Client: The target is a plasmid stabilization protein from Collinsella, or possibly one domain of it, and the binder is a nanobody.
Target sequence: MAYRVYFANSVLDFIDEHVTSERVFERIEAYRELLESYPYLGAAYDPEYAAAQPPIPCRRLPIPDTPFTMYYAVDDEAQAVNVFYLDFSAANPRYRFRYLD
Starting nanobody: QVQLVESGGGLVQAGGSLRLSCAASGFSGPIVLVYWYRQAPGKEREWVAAISWDSDKTRYADSVKGRFTISRDNAKNTVYLQMNSLKPEDTAVYYCNVLTVSRDLGISEYWGQGTQVTVSA

A model of the two together, with the target as the first chain:
Amino acid sequence: MAYRVYFANSVLDFIDEHVTSERVFERIEAYRELLESYPYLGAAYDPEYAAAQPPIPCRRLPIPDTPFTMYYAVDDEAQAVNVFYLDFSAANPRYRFRYLD
Amino acid sequence: QVQLVESGGGLVQAGGSLRLSCAASGFSGPIVLVYWYRQAPGKEREWVAAISWDSDKTRYADSVKGRFTISRDNAKNTVYLQMNSLKPEDTAVYYCNVLTVSRDLGISEYWGQGTQVTVSA
Repeated sequence: MAYRVYFANSVLDFIDEHVTSERVFERIEAYRELLESYPYLGAAYDPEYAAAQPPIPCRRLPIPDTPFTMYYAVDDEAQAVNVFYLDFSAANPRYRFRYLD
Repeated sequence: QVQLVESGGGLVQAGGSLRLSCAASGFSGPIVLVYWYRQAPGKEREWVAAISWDSDKTRYADSVKGRFTISRDNAKNTVYLQMNSLKPEDTAVYYCNVLTVSRDLGISEYWGQGTQVTVSA
């Protein structure tokens, strides 16, 4: 059973600004597609990680062979995945989730 | 023990064709994505083609669209790259890259050793 996977507008804006390579764009699209079948592919985000608290319970998924990590929430009732944050994997955790709007 | 074996490379004249194979065995989880990459001397590795294992969706870099076709034989766990209308610019070592998913939410990524493709003018 497949989930619908949505990218928040801020994530689309991040991609437009920071992703310039066909290879990296392909990896992001591939992982968006994987989440349709494997919504729990990412690891549950530790809600007690003091340096960076997410706005909602979420999962994190580093995208292999790219510098980016995807953050998303799963809604099993709606059969949906909301990818609400994308950022450089090496970014300072203190600024994580600071530009969600 | 995971093994990826590429084959089918060689020397061919411009305008010719080659078919690359990537035979995969020993994986501890289902294959979900397979890529072909290539790397020419002095250049960065570039993506060539991708296939999503279950959906058979394929994607191609702009430089190879219409000339290359990625396909798979699920029974043999083998992926192919049919390369037509070859150009000297296609000269590179071609690598297959296989991604699997584990039950413990892991992506495992495997690379082949590469196969040389040389296209003479």
What does the site look like?

Consultant: It is mostly helix, with nearby loops. The helices offer acids (E22, E26, E29, E33), bases (R23, R27, R32) and an apolar strip around A30, Y31 and L34. The loops add Y38, Y40, L41 and D65. In the starting nanobody, R59 in CDR2 pairs with the target's E26 and E33, E109 in CDR3 pairs with R27, and V32, L33, V101 and I107 cover apolar ground. Both chains are numbered sequentially. Structures and binding effects here are all computed, and none has been measured.

Client: The first round brings P30R and L33Y in CDR1, S52N in CDR2 and V101I in CDR3. What happens?

Consultant: The set is expected to help, so all four substitutions enter the template. P30 only grazes the target's Y38, whereas R30 hydrogen-bonds to it. L33 rests on A30 and L34; Y33 keeps A30 and gains a hydrogen bond to E33. N52 keeps the serine's hydrogen bond to E33, and I101 stays against Y38 but leaves L41. The added polar groups at 30 and 33 probably suit this mixed surface, though the four changes can't be credited separately.

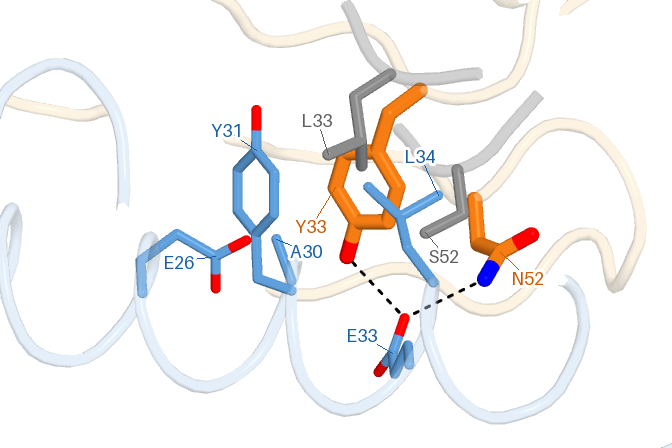
L33Y and S52N near target residues E26, A30, Y31, E33 and L34, with the old side chains gray, the new ones orange and the target's residues blue. The close-ups each come from a single predicted structure, whose polar contacts are dashed; the text goes by what most predictions agree on, which may be fewer bonds.

Client: Next, R30W and I101S, in CDR1 and CDR3. Both positions meet Y38.

Consultant: Together they are expected to hurt badly, and the template stays as it is. R30 gives up a hydrogen bond to Y38 and I101 an apolar contact with it. The model finds no reliable placement for the variant, so its new contacts can't be read. Serine is small and polar where isoleucine is greasy, which may contribute, but the pair isn't separated.

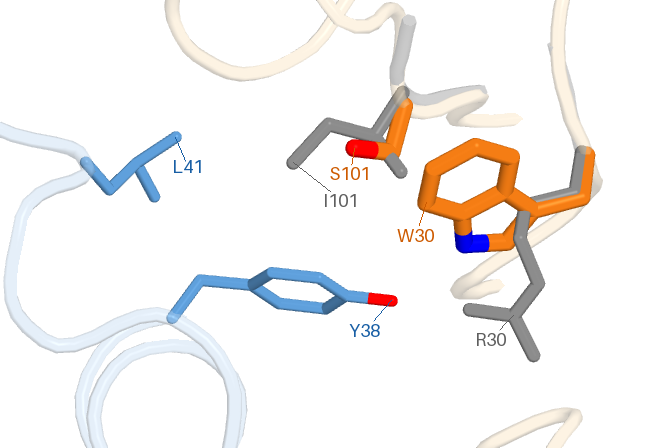
R30W and I101S laid onto the earlier design's pose, with target residues Y38 and L41.

Client: What about V32L in CDR1, A50G in CDR2 and E109N in CDR3?

Consultant: This round is expected to hurt severely, and the template is kept. Before the change, V32 sits against L34 and Y38, A50 touches E26, and E109 forms a salt bridge with R27 plus a hydrogen bond to Y31. Afterwards the predicted pose is too uncertain to interpret. Asparagine has no charge to offer R27, a likely part of the loss, although the other two substitutions may share it.

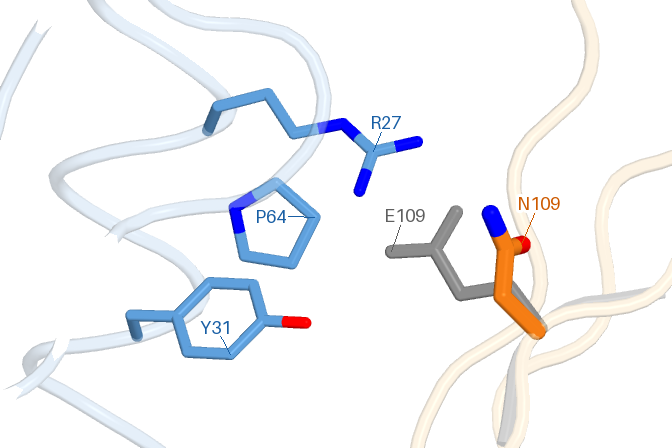
E109N laid onto the earlier design's pose, with target residues R27, Y31 and P64.

Client: Now four at once: Y33F in CDR1, D54N in CDR2, and N97L and I107L in CDR3.

Consultant: The combination is expected to hurt a great deal, so none is carried forward. In the template, Y33 touches A30 and hydrogen-bonds to E33, D54 just brushes Y38, N97 hydrogen-bonds to R27, and I107 lies against L41. No dependable arrangement replaces these. Leucine at 97 can't hydrogen-bond through its side chain, so losing the R27 contact may matter, but the round can't single it out.

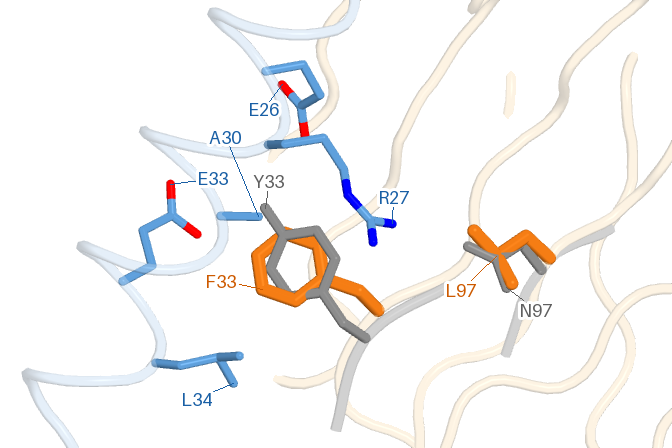
Y33F and N97L near target residues E26, R27, A30, E33 and L34.

Client: Then R30L in CDR1 with R59E in CDR2?

Consultant: That pair is expected to hurt strongly, and the template holds. R59 has salt bridges with E26 and E33 and also touches E29, while R30 hydrogen-bonds to Y38. The variant's own contacts are unclear. Glutamate at 59 would place a negative charge among the target's acids, so repulsion is a plausible reason, with R30L as a possible accomplice.

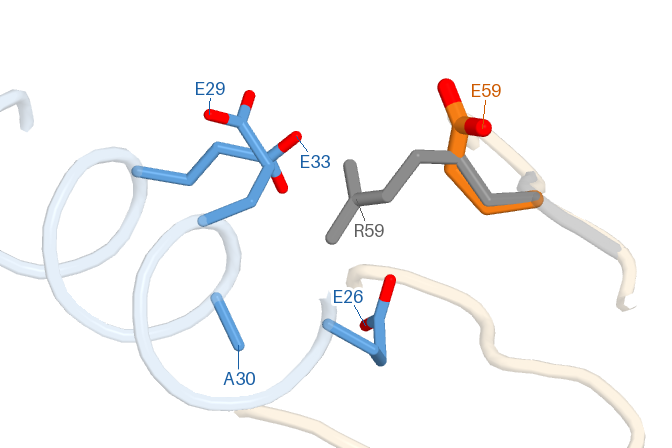
R59E laid onto the earlier design's pose, with target residues E26, E29, A30 and E33.

Client: Back to CDR3, with I101F and E109T.

Consultant: Both together are expected to hurt badly, and neither is kept. I101 covers Y38, and E109 holds R27 by charge and Y31 by a hydrogen bond. The model can't place the changed binder with confidence. Threonine is uncharged, so the attraction to R27 should go; whether the larger phenylalanine also does harm remains open.

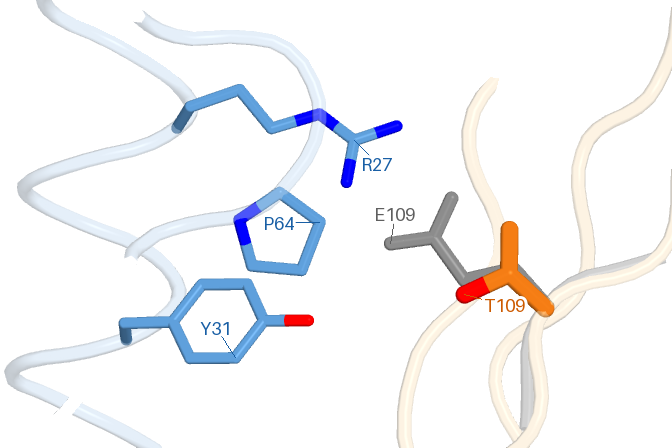
E109T laid onto the earlier design's pose, with target residues R27, Y31 and P64.

Client: In CDR2, suppose A50H joins R59K. The charge at 59 survives.

Consultant: It is still expected to hurt, though less drastically, and the template is unchanged. K59 keeps its salt bridge with E26 but loses the one with E33 and the contact with E29. H50 touches E26 only lightly, where A50 sits firmly against it. Nearby, K57 loses its salt bridge with E29 and Y35 its contact with E26, while I107 gains Y31 and W111 gains D65. Weaker pairing with the acids is the likeliest reason, shared between two substitutions.

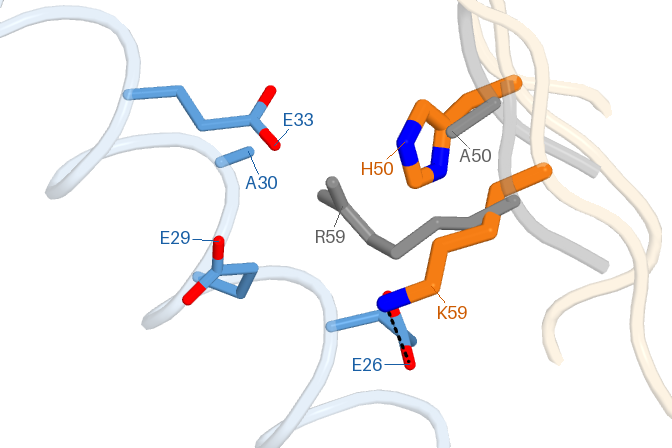
A50H and R59K near target residues E26, E29, A30 and E33.

Client: V32T in CDR1 and E109Q in CDR3: does a glutamine, so close in shape to glutamate, serve?

Consultant: The pair is expected to hurt severely, so the template remains. V32 rests on L34 and Y38, and E109 pairs with R27 and hydrogen-bonds to Y31. What replaces those contacts is not reliably modelled. Glutamine resembles glutamate in size but lacks its charge, which suggests the charge matters, though V32T is also present.

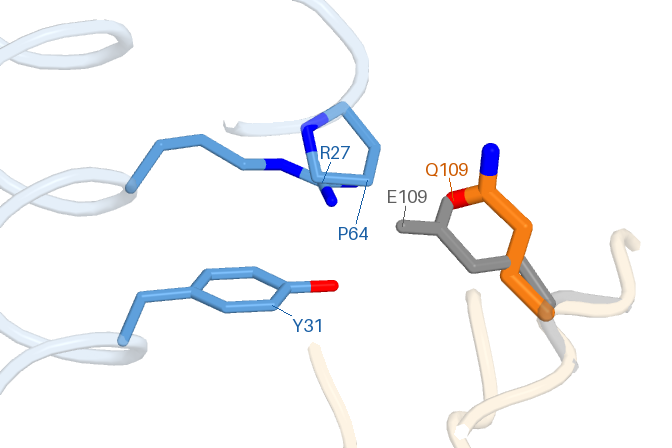
E109Q laid onto the earlier design's pose, with target residues R27, Y31 and P64.

Client: Next are Y33R and Y35W in CDR1, with E109R in CDR3.

Consultant: This trio is expected to hurt greatly, and the template stands. Y33 touches A30 and hydrogen-bonds to E33, Y35 lies on E26 and R27, and E109 pairs with R27. The new binding pose is unresolved. Arginine at 109 would set positive against positive at R27, a probable cause of trouble, but the round can't clear the other two.

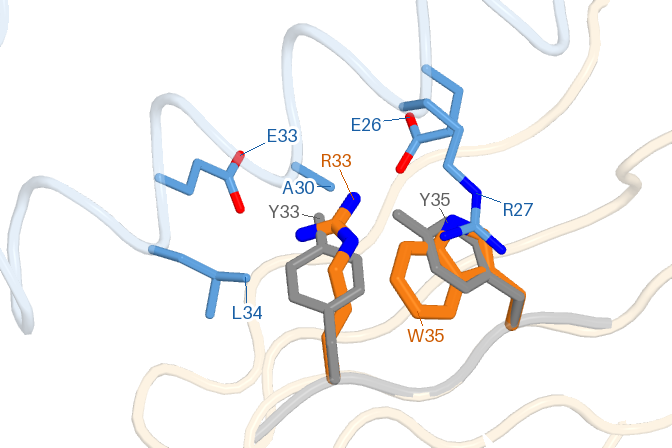
Y33R and Y35W laid onto the earlier design's pose, with target residues E26, R27, A30, E33 and L34.

Client: G29D in CDR1 and D54S in CDR2 sit at the margin. Do they matter?

Consultant: They are expected to help, and both join the template. Neither position has a lasting target contact afterwards; D54 only brushes Y38 beforehand. The visible shifts are elsewhere: L105 in CDR3 now covers Y40 and L41, and R45 no longer sits close to the like-charged R23. Those shifts fit a better interface, but the contacts don't show how the two substitutions cause them.

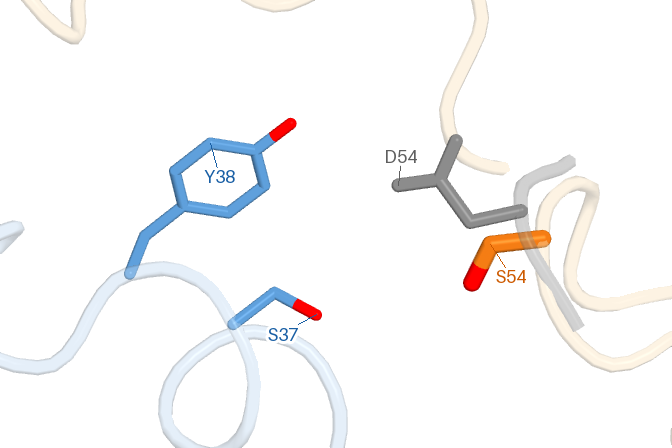
D54S near target residues S37 and Y38.

Client: What about R59H in CDR2 with E109Y in CDR3?

Consultant: They are expected to hurt badly together, and the template is retained. R59 pairs with E26 and E33 and touches E29; E109 pairs with R27. No trustworthy pose shows what follows. Tyrosine is neutral and histidine often is, so both salt-bridging sites probably weaken, in shares that can't be told apart.

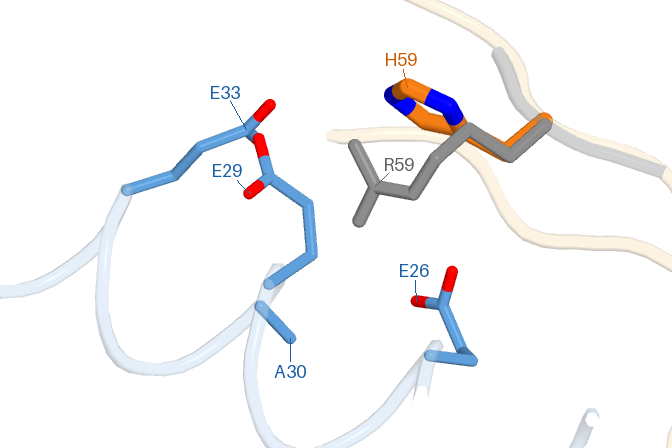
R59H laid onto the earlier design's pose, with target residues E26, E29, A30 and E33.

Client: And N52R in CDR2 with L99W and I107G in CDR3?

Consultant: This set is expected to hurt strongly, and nothing is carried forward. N52 hydrogen-bonds to E33, L99 rests on Y31, and I107 covers L41. The variant's arrangement can't be read with confidence. Glycine has no side chain to cover L41, one possible reason among three changes.

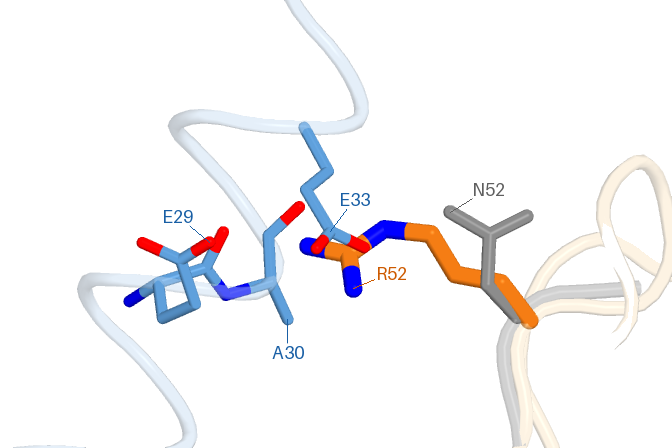
N52R laid onto the earlier design's pose, with target residues E29, A30 and E33.

Client: Y33F returns, now with R103P and G106E in CDR3.

Consultant: This time the round is expected to help, and the template takes all three. F33 gives up the hydrogen bond to E33 but still lies against E33, A30 and L34. Positions 103 and 106 have no lasting target contact before or after, and Y37 loses a hydrogen bond to R27. The contacts therefore don't explain the gain. They do show that an aromatic ring without the hydroxyl can occupy position 33.

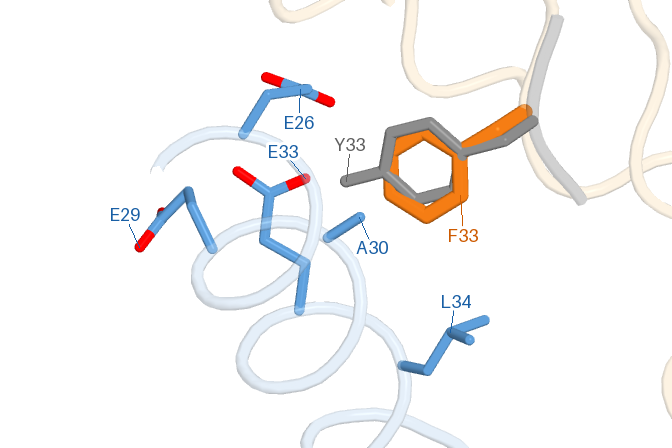
Y33F near target residues E26, E29, A30, E33 and L34.

Client: If F33Y reverses that, and Y35L comes with it, still in CDR1?

Consultant: The pair is expected to hurt badly, so the template keeps F33 and Y35. Y33 regains the hydrogen bond to E33 and still touches A30 and L34. Y35 had been hydrogen-bonding to E26 and resting on it, but L35 has no steady target contact. D62 also leaves E22, even as V32 gains Y38 and R45 gains a salt bridge with D65. Leucine can't offer E26 a side-chain hydrogen bond, so Y35L is the likelier culprit, though not a proven one.

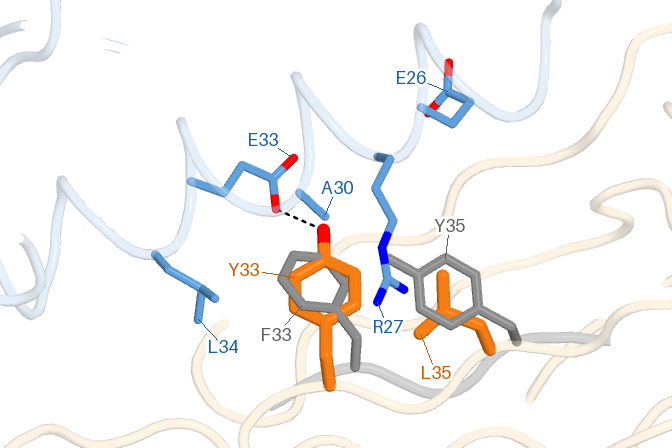
F33Y and Y35L near target residues E26, R27, A30, E33 and L34.

Client: Try Y35Q instead, with L99W.

Consultant: The pair is expected to make little difference, and the template is unchanged. Q35 only grazes E26, but W99 spreads over R27, A30, Y31 and L34, where L99 had merely brushed R27 and Y31. R59 also gains contact with E26 and I107 with L34, while Y37 and W47 leave R23. The broad aromatic surface at 99 may offset what is lost at 35.

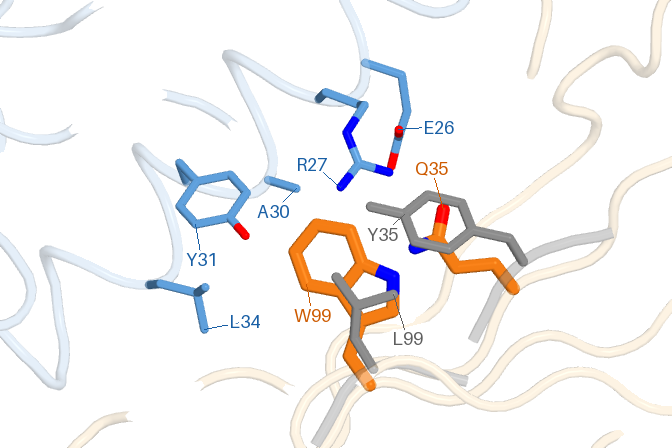
Y35Q and L99W near target residues E26, R27, A30, Y31 and L34.

Client: Then F33W in CDR1, with K57H and R59L in CDR2?

Consultant: These are expected to hurt severely, and the template stays. F33 lies on A30, E33 and L34; K57 pairs with E29 and E33 despite nearby R32; R59 pairs with E26 and E33. The model gives no dependable replacement pose. Leucine at 59 can't form a salt bridge, a likely contributor, while the effect of the bulkier tryptophan stays unisolated.

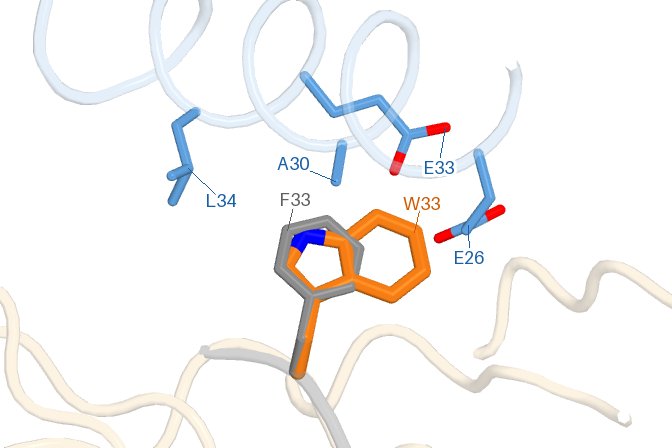
F33W laid onto the earlier design's pose, with target residues E26, A30, E33 and L34.

Client: One more: S28T, R30P and F33Y in CDR1, with K57R in CDR2.

Consultant: The round is expected to leave binding about where it was, so the template is kept. P30 loses the hydrogen bond to Y38, and position 28 has no steady contact either way. Y33 gains a hydrogen bond to E33 but leaves L34. R57 keeps its salt bridge with E33 and adds E36, while losing E29. V32 also gains Y38. Keeping a positive charge at 57 probably helps these gains and losses balance.

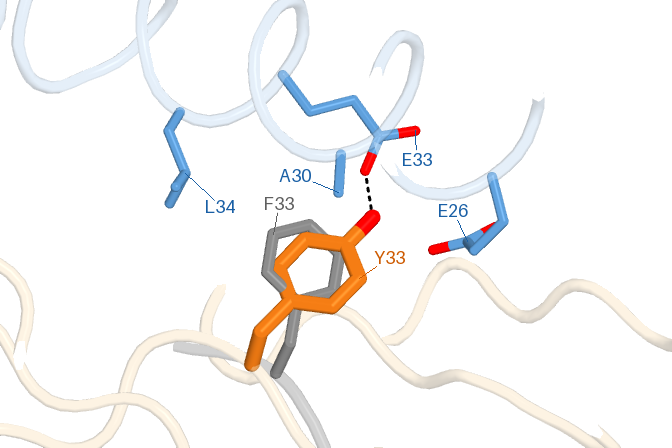
F33Y near target residues E26, A30, E33 and L34.

Client: Which design is the overall best, then?

Consultant: It is the template from the round of Y33F, R103P and G106E. Relative to the start it carries G29D, P30R, L33F, S52N, D54S, V101I, R103P and G106E, and it is expected to bind far better.
Final nanobody: QVQLVESGGGLVQAGGSLRLSCAASGFSDRIVFVYWYRQAPGKEREWVAAINWSSDKTRYADSVKGRFTISRDNAKNTVYLQMNSLKPEDTAVYYCNVLTISPDLEISEYWGQGTQVTVSA

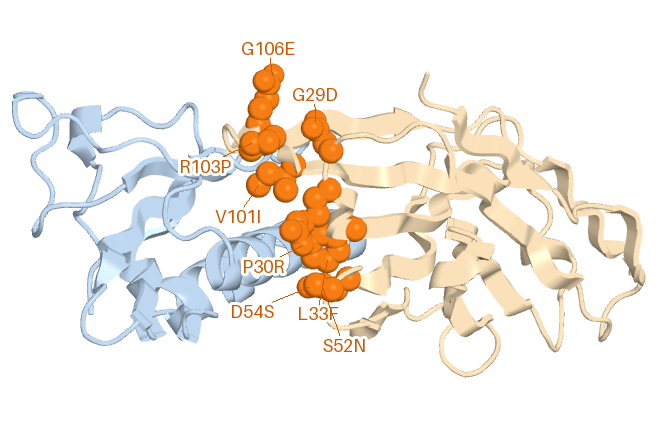
The whole final complex, target pale blue and binder pale orange, with the side chains that differ from the start as orange spheres.

Client: What does this target want from a binder?

Consultant: The predictions favor matching its charges first. Position 59 wants arginine, facing E26 and E33: lysine comes with a smaller loss, and glutamate, histidine and leucine with large ones. Position 109 wants glutamate for R27, since every round that replaces it, whether with a neutral residue or with arginine, fares far worse. Position 57 favors a positive charge near E33. Each of these changes has company, so the patterns are suggestive rather than isolated.

Position 33 favors phenylalanine or tyrosine over A30; arginine and tryptophan appear only in poor rounds. Position 35 favors tyrosine beside E26, with glutamine tolerable alongside W99 and leucine best avoided. Asparagine at 52 suits E33. Isoleucine at 101 and 107, valine at 32 and leucine at 105 cover the apolar ground around L34, Y38, Y40 and L41, and the replacements tried at 32, 101 and 107 offer no reason to change them. R30 is useful for Y38 but apparently not essential, since proline appears in a round that holds level. Above all, avoid placing acids against the E26 and E33 side, or losing the acid that faces R27.